Engineer: The target is a YokE-like PH domain-containing protein from Enterococcus.

Target sequence: MNTSMELYRFSKKYQINYNANEKKGTELFERFLSVYPKVNFNFAFIGFHQYQSFKNHEGMTAYGISGNMLYAVSRKDSYEYNLYRCKSMTGQKKMNGIYLTLEFEKETVVINLGFANGDVVLASLKQSSGKS

Starting minibinder: MSEEITEEGLEELREESLERLEKRPEVTLESIFNVVFEAAKEAAPDDDDDDIFPIVLEVTDEGFFERLRRRLRRR

Backbone model:
């Protein structure tokens, strides 16, 4: 997948309500693709990067997986994570979604998926990590 | 941003959302999100969707779902 519409429609398939409308969702992935124009993604989702509270987060964030790499573009920055080097991937389920916690050697990444099918997202991350 | 939503404001949004959801014939996770999102958008009409979504998450805590379940059981 390499267009904003493809990434948006993929993300909508697994996330009920991150796609408030098509315009916002495609704009989010357009900015994402402007940072990573030469990457071909096999999985895409929307969340809130480094979500500590509703007043402390990096905003609505586009995510894409390509091979073993997780790419993210938030309101604050862009990020590239090697999932082979992720030590722990856990999800905490709530009625309104799932918190994903990814533990790397130097940092912890917390993603709030909100109203989404977080099990599918977590399974894809684990599959891309190459862990048996 | 922070100056627009208080604890009282969050509770008002919860109550308004619960009242709207009680009147719907079908209540699903999608309809809950849409109702709460619309109520929050009305309360903060100048806010970007990016700023509304975290408010929706804060409104829809575990207590909110317990209150909703109780209200739906009574109708």
């Amino acid at each position: 997948m390499n267009t904003s519409m493809e990434l948006y429609r993929f993300s909508k398939k697994y996330q009920i309500n991150y796609n408030a409308n098509e315009k916002k969702g495609t704009e989010l992935f357009e900015r994402f693709l402007s940072v990573y124009p030469k990457v071909n993604f096999n999985f895409a989702f929307i969340g809130f990067h480094q979500y500590q509270s509703f007043k402390n987060h990096e905003g609505m964030t586009a995510y894409g997986i390509s091979g073993n790499m997780l790419y993210a573009v938030s309101r604050k920055d862009s990020y590239e994570y090697n999932l082979y080097r992720c030590k722990s991937m856990t999800g905490q389920k709530k009625m309104n979604g799932i918190y994903l916690t990814l533990e790397f050697e130097k940092e912890t990444v917390v993603i709030n998926l909100g109203f989404a099918n977080g099990d599918v997202v977590l399974a894809s991350l684990k599959q891309s990590s190459g862990k048996s | 941003m922070s100056e627009e939503i208080t604890e009282e404001g969050l509770e008002e949004l919860r109550e308004e959302s619960l009242e709207r959801l009680e009147k719907r014939p079908e209540v699903t996770l999608e309809s809950i999100f849409n109702v709460v999102f619309e109520a929050a958008k009305e309360a903060a009409p100048d806010d970007d969707d990016d700023d509304i979504f975290p408010i929706v998450l804060e409104v829809t805590d575990e207590g909110f779902f317990e209150r909703l379940r109780r209200r739906l059981r009574r109708r």

Analyst: All structures and binding outcomes here are computed predictions, not laboratory measurements.

Engineer: The binder's Glu30, in helix 2, has no stable target contact. Is E30R predicted to bind less well than the starting design?

Analyst: No, better. Arg30 hydrogen-bonds to and rests against the target's Tyr18, and engaging that loop probably helps. This becomes the working design.

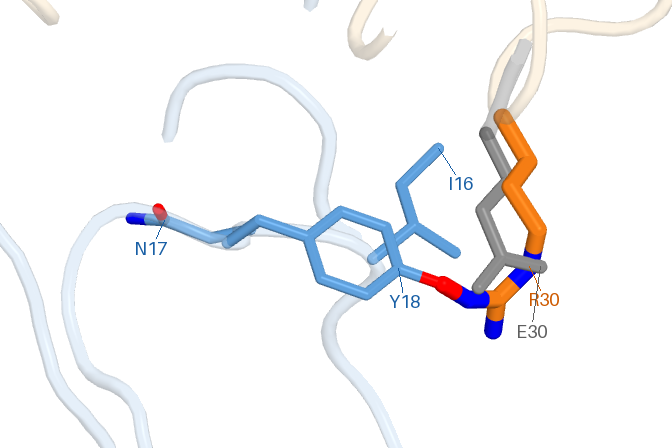
E30R near target Ile16, Asn17 and Tyr18, with the old side chain gray, the new one orange and target residues blue. Each close-up shows one of several predicted models, with close polar atoms joined by dashes; only those that persist from model to model count as bonds in the text.

Engineer: Binder Phe33 touches target Tyr18 and Phe115; binder Pro54, in helix 3, meets target Phe48, Tyr51, Phe54 and His57. Would F33L+P54W be a step backward?

Analyst: Yes, predicted binding worsens sharply, and no reliable pose emerges. Tryptophan may crowd proline's aromatic pocket, though losing the Phe33 ring could also matter.

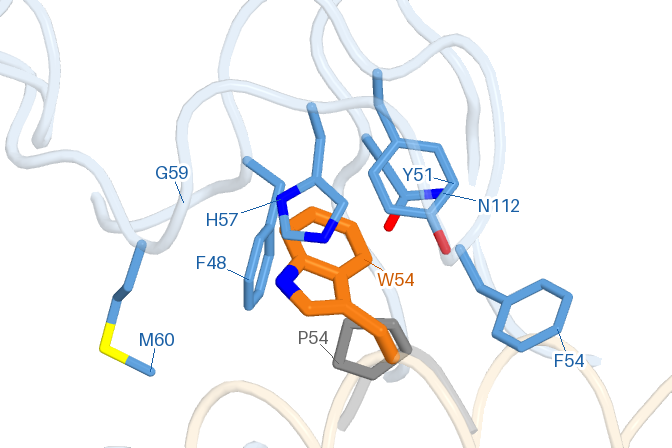
P54W overlaid on the earlier pose, with target Phe48, Tyr51, Phe54 and His57.

Engineer: Arg30 holds target Tyr18, while the binder's loop residue Thr60 hydrogen-bonds to target Asn96 and touches Phe115. Is R30Q+T60S stronger or weaker?

Analyst: Much weaker, as modelled. Gln30 loses Tyr18, and Ser60 keeps only the backbone bond to Asn96. Either loss could be responsible.

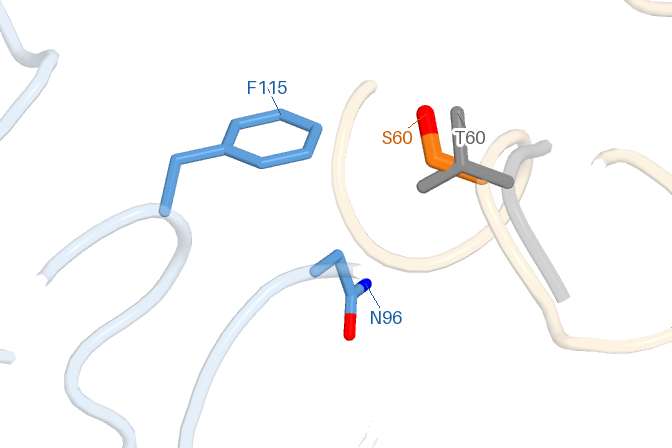
T60S with target Asn96 and Phe115.

Engineer: Binder Leu29 touches target Phe115, Asp51 forms a salt bridge with target Arg75, and Glu62 bonds to target Met95's backbone. Is L29W+D51W+E62D harmful or helpful?

Analyst: Helpful, the prediction says, so all three carry forward. Trp29 spans target Ile16, Asn96, Phe115 and Ala116 and bonds to Met95's backbone. Trp51 trades the salt bridge for packing against target His57, while Asp62 retains glutamate's contacts. The large rings may bury more surface, but no replacement is isolated.

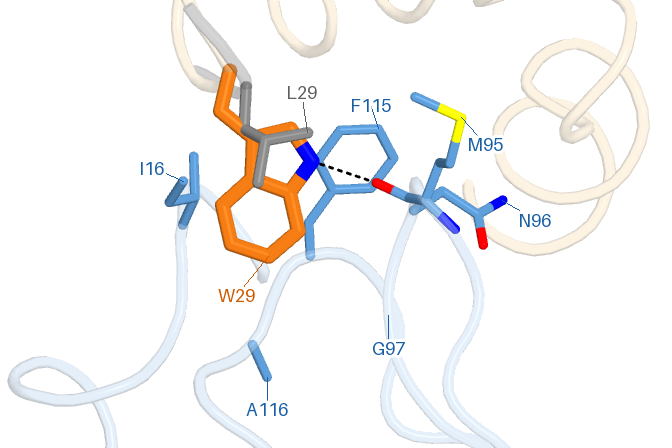
L29W with target Ile16, Met95, Asn96, Phe115 and Ala116.

Engineer: Arg30 now lies against target Ile16, and binder Phe53 against target Tyr18 and Phe48. Would you keep R30H+F53I or drop it?

Analyst: Keep it as the working design; predicted binding improves. Both new residues retain the same partners, so their contacts don't explain the gain. Nearby, binder Trp51 picks up target Lys55.

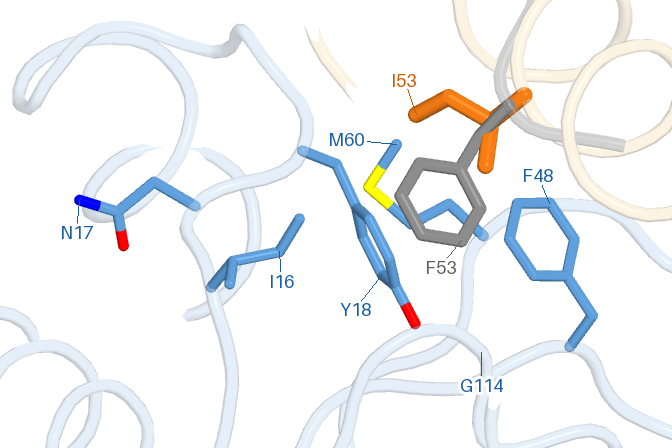
F53I with target Tyr18 and Phe48.

Engineer: Binder Asp50 touches target Gly59, bonds to Met60's backbone and pairs with Arg75. Does D50Y bind less well than the working design?

Analyst: Yes, less well in the prediction. Tyr50 leans on Met60 and Arg75 but loses the hydrogen bond and salt bridge, suggesting this spot prefers a small acid.

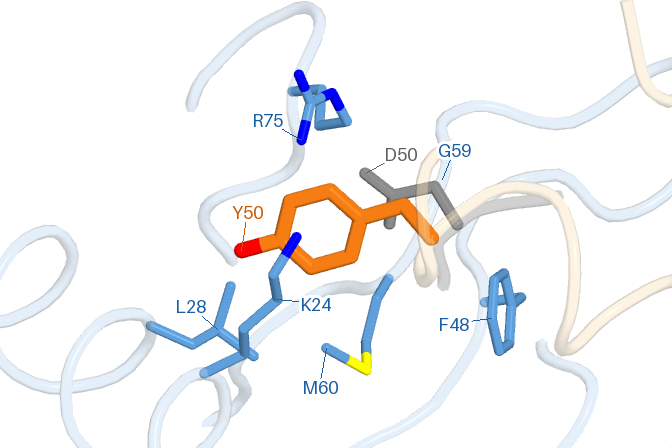
D50Y with target Gly59, Met60 and Arg75.

Engineer: Binder His30 touches target Ile16. Would H30Q set us back?

Analyst: No, the prediction is more like standing still. Gln30 keeps Ile16 and adds a bond to target Asn17's backbone, without evident benefit. His30 stays.

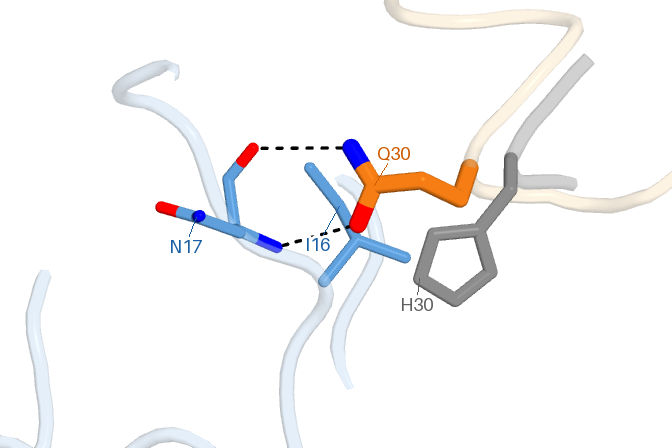
H30Q with target Ile16 and Asn17.

Engineer: Binder Ile53 contacts target Tyr18 and Phe48, Val56 grazes target Phe115, and Phe65, in helix 4, covers target Met95 and Asn96. Stronger or weaker with I53F+V56T+F65Y?

Analyst: Far weaker by prediction, with no trustworthy pose. Earlier designs accommodated Phe53, so I suspect the hydroxyls added at hydrophobic positions 56 and 65.

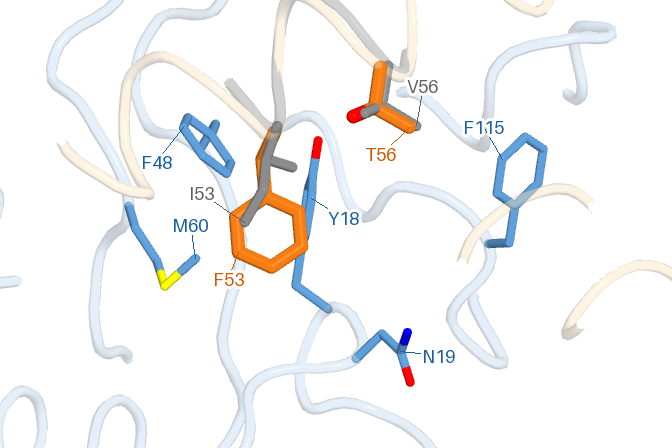
I53F+V56T with target Tyr18, Phe48 and Phe115.

Engineer: Binder Leu10 touches target Phe54, Phe37 has no lasting contact, and Phe65 covers target Met95 and Asn96. Does L10A+F37Y+F65T harm or help?

Analyst: It harms predicted binding. Ala10 loses Phe54, Tyr37 gains nothing, and Thr65 reaches only Met95. Reduced hydrophobic coverage is a plausible cause.

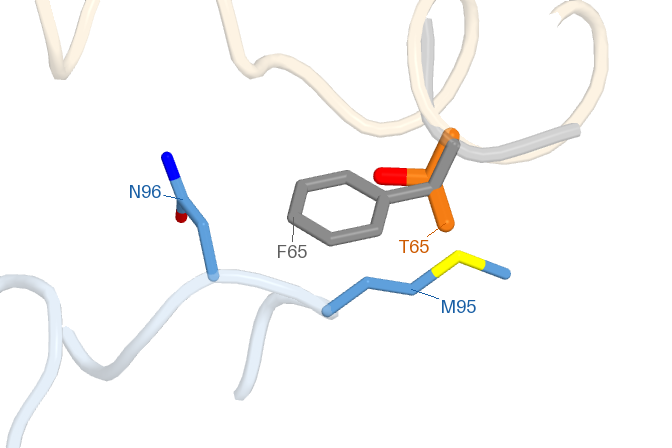
F65T with target Met95 and Asn96.

Engineer: Binder Phe33 touches target Ile16, Tyr18 and Phe115. Leu57 meets target Gly114 and Phe115, its backbone bonding to Asn96, which Phe65 also touches. Keep or drop F33V+L57M+F65Y?

Analyst: Drop it; modelled binding suffers badly. Met57 adds target Phe48 and Asn112, but Val33 retains only Tyr18, and Tyr65 only Met95. Binder Trp29 also loses most of its partners, so the damage may spread beyond the replacements.

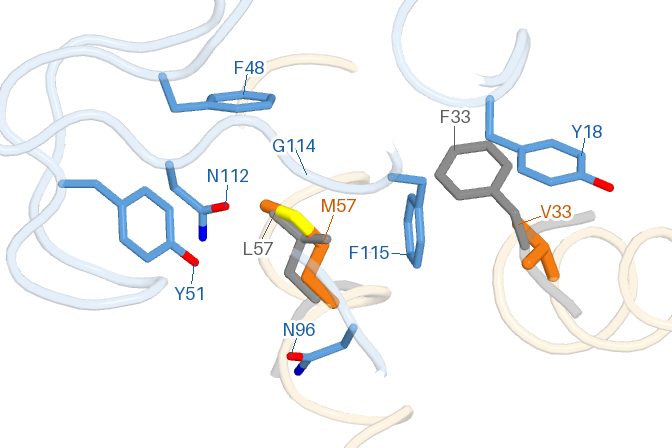
L57M+F33V with target Tyr18, Phe48, Asn112, Gly114 and Phe115.

Engineer: Binder Leu10 touches target Phe54, while Thr60 and Phe65 both hold target Asn96. Does L10A+T60S+F65Y bind less well?

Analyst: Yes, far less well, as computed. Ala10 loses its contact, Ser60 keeps just its backbone bond, and Tyr65 leaves Asn96. Trp29 slips too, suggesting a loosened grip on that target loop.

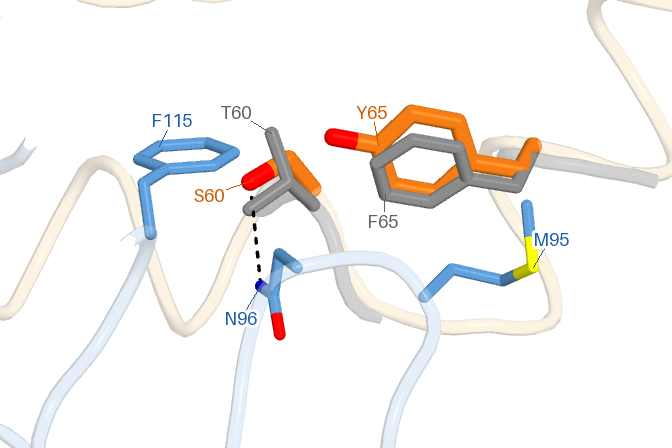
F65Y+T60S with target Met95, Asn96 and Phe115.

Engineer: Binder Phe37 has no regular target partner, and Asp49 only brushes target Tyr18, Lys24 and Met60. Would F37E+D49S be a step backward?

Analyst: Yes, a large predicted one, although Glu37 gains a hydrogen bond to target Asn19 and Ser49 remains peripheral. Their contacts don't explain it. Binder Trp29 and His30 lose contacts, so perhaps helix 2 shifts.

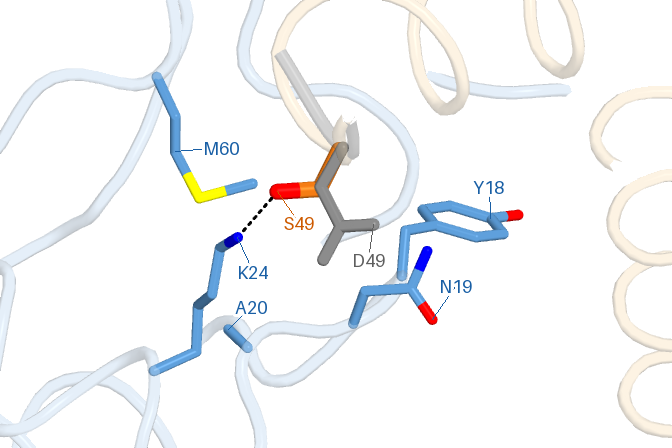
D49S with target Tyr18, Lys24 and Met60.

Engineer: Binder His30, Ile32 and Ile55 touch target Ile16, Phe115 and Phe54, respectively. Is H30R+I32T+I55W stronger or weaker?

Analyst: Much weaker, by prediction. Arg30 and Trp55 only skim their partners, and Thr32 loses Phe115. Arginine served earlier, so the isoleucine replacements look more suspect.

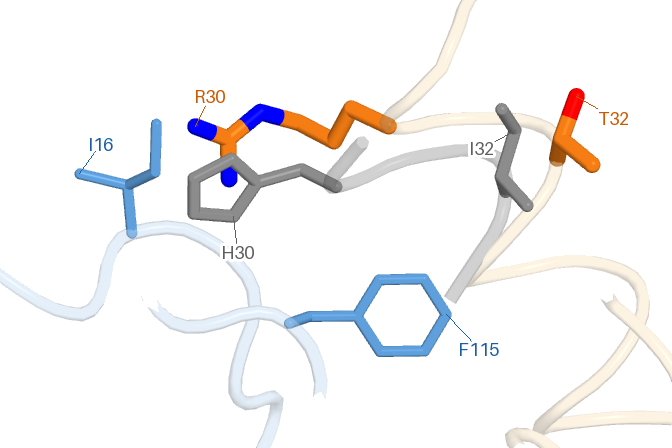
H30R+I32T with target Ile16 and Phe115.

Engineer: Binder Pro54 sits among target Phe48, Tyr51, Phe54 and His57. Is P54D harmful or helpful?

Analyst: Harmful, according to the prediction. Asp54 hydrogen-bonds to target Tyr51, His57 and Lys55's backbone, but loses packing against Phe48 and Tyr51. Those bonds probably cannot repay burying a charge among aromatic rings.

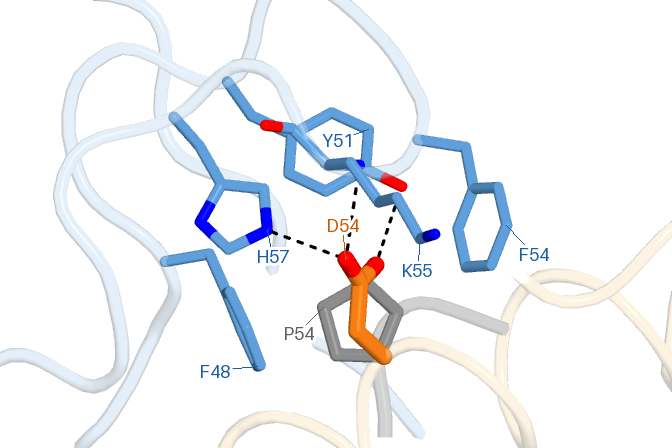
P54D with target Phe48, Tyr51, Phe54, Lys55 and His57.

Engineer: Binder Thr60 bonds to target Asn96 through both backbone and side chain, and touches Phe115. Would you keep T60L?

Analyst: Drop it; predicted binding falls steeply. Like serine, leucine keeps only the backbone bond, and binder Trp29 loses contacts. Threonine's hydroxyl and methyl seem to be needed together.

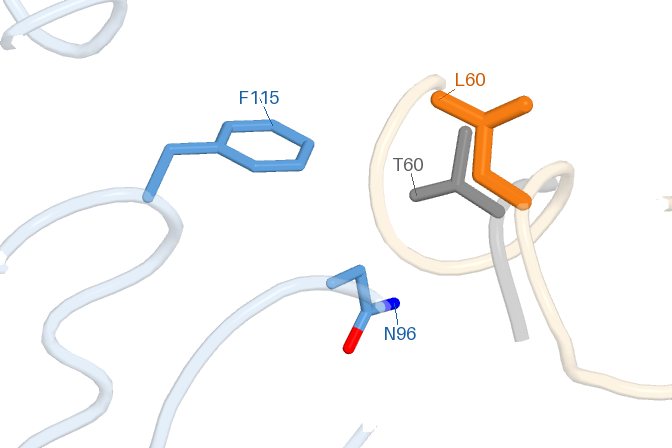
T60L with target Asn96 and Phe115.

Engineer: The backbone of binder loop residue Ile5 bonds to target Lys55. Does I5M bind less well?

Analyst: No, it is expected to bind just as well. Met5 exchanges that bond for packing against target Phe54, apparently an even trade. Ile5 stays.

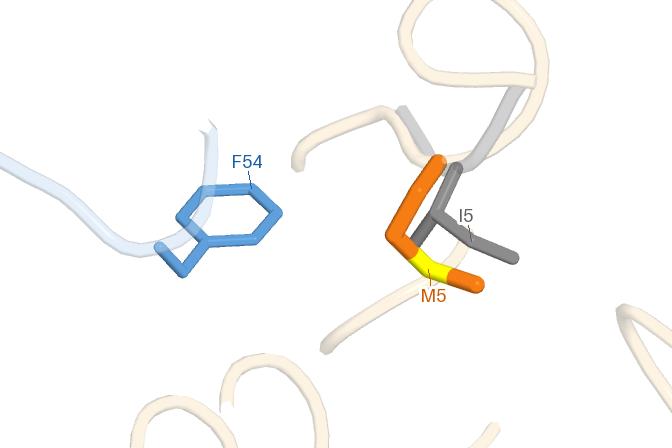
I5M with target Phe54.

Engineer: Binder Trp29 engages target Met95, Asn96, Phe115 and Ala116, and Pro54 fills the aromatic pocket. Would W29L+P54E set us back?

Analyst: Yes, predicted binding worsens greatly, leaving no dependable pose. The starting design managed with Leu29, so another acid in the pocket is a likely contributor, perhaps compounded by losing tryptophan's reach.

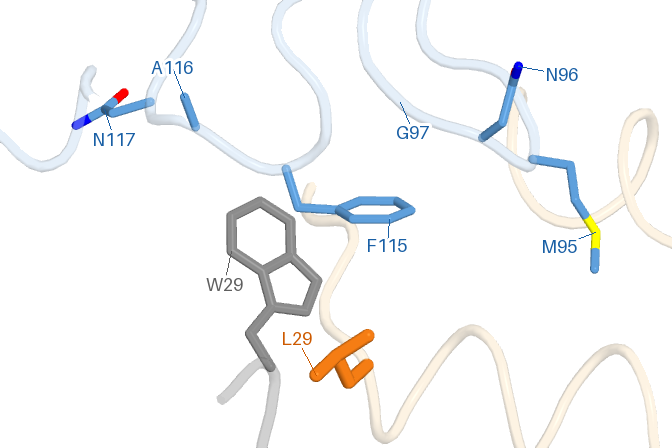
W29L with target Met95, Asn96, Phe115 and Ala116.

Engineer: Binder Phe33 bridges target Ile16, Tyr18 and Phe115, while Leu57 lies against target Gly114 and Phe115. Stronger or weaker with F33M+L57Y?

Analyst: Far weaker, as modelled. Tyr57 reaches further, to target Tyr99 and Asn112, but Met33 holds only Phe115. Either the lost bridge or the extra bulk could be responsible.

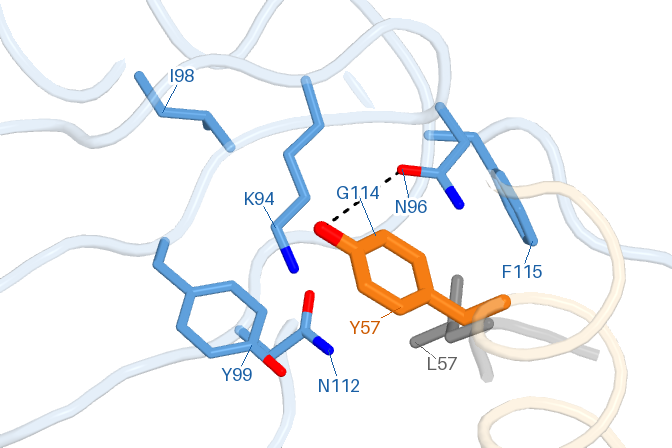
L57Y with target Asn96, Tyr99, Asn112, Gly114 and Phe115.

Engineer: Binder Glu3, in a loop, just grazes target Lys55. Is E3L harmful or helpful?

Analyst: Neither, the prediction suggests. Leu3 makes no stable contact, so this position probably contributes little. Glu3 stays.

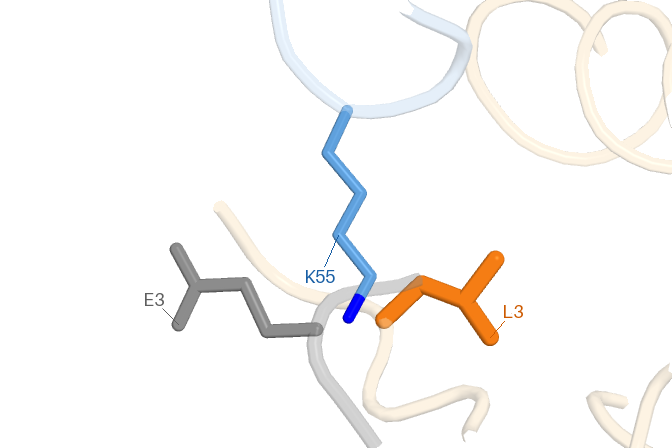
E3L with target Lys55.

Engineer: Which design comes out best?

Analyst: The one carrying L29W+E30H+D51W+F53I+E62D. It has a confidently modelled interface and is predicted to bind far better than the start.

Final sequence: MSEEITEEGLEELREESLERLEKRPEVTWHSIFNVVFEAAKEAAPDDDDDWIIPIVLEVTDDGFFERLRRRLRRR

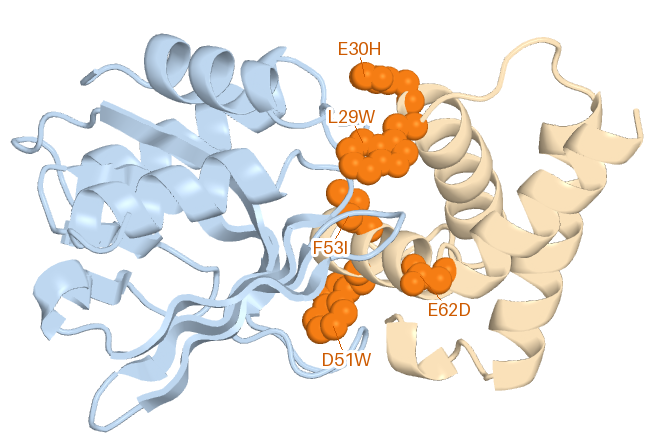
The final complex, with the target pale blue, the binder pale orange and changed side chains as orange spheres.

Engineer: What does this target want from a binder?

Analyst: The predictions favor hydrophobic coverage of target Phe115 and its neighboring loops by binder Trp29, Ile32, Phe33 and Leu57. Binder Thr60, Asp62 and Phe65 hold the target's Met95 and Asn96, with threonine supplying both a hydroxyl and packing.

They also favor compact, uncharged Pro54 in the target's aromatic pocket, flanked by hydrophobic binder residues Trp51, Ile53 and Ile55, with Asp50 paired to target Arg75. Binder positions 3, 5 and 30 tolerate some variation.

The clearest things to avoid are leucine at 60, aspartate at 54 and tyrosine at 50. Designs that replace Phe33 or Phe65 also fare poorly, though always with other replacements present. Extra hydrogen bonds alone do not ensure better predicted binding, especially when they cost existing packing.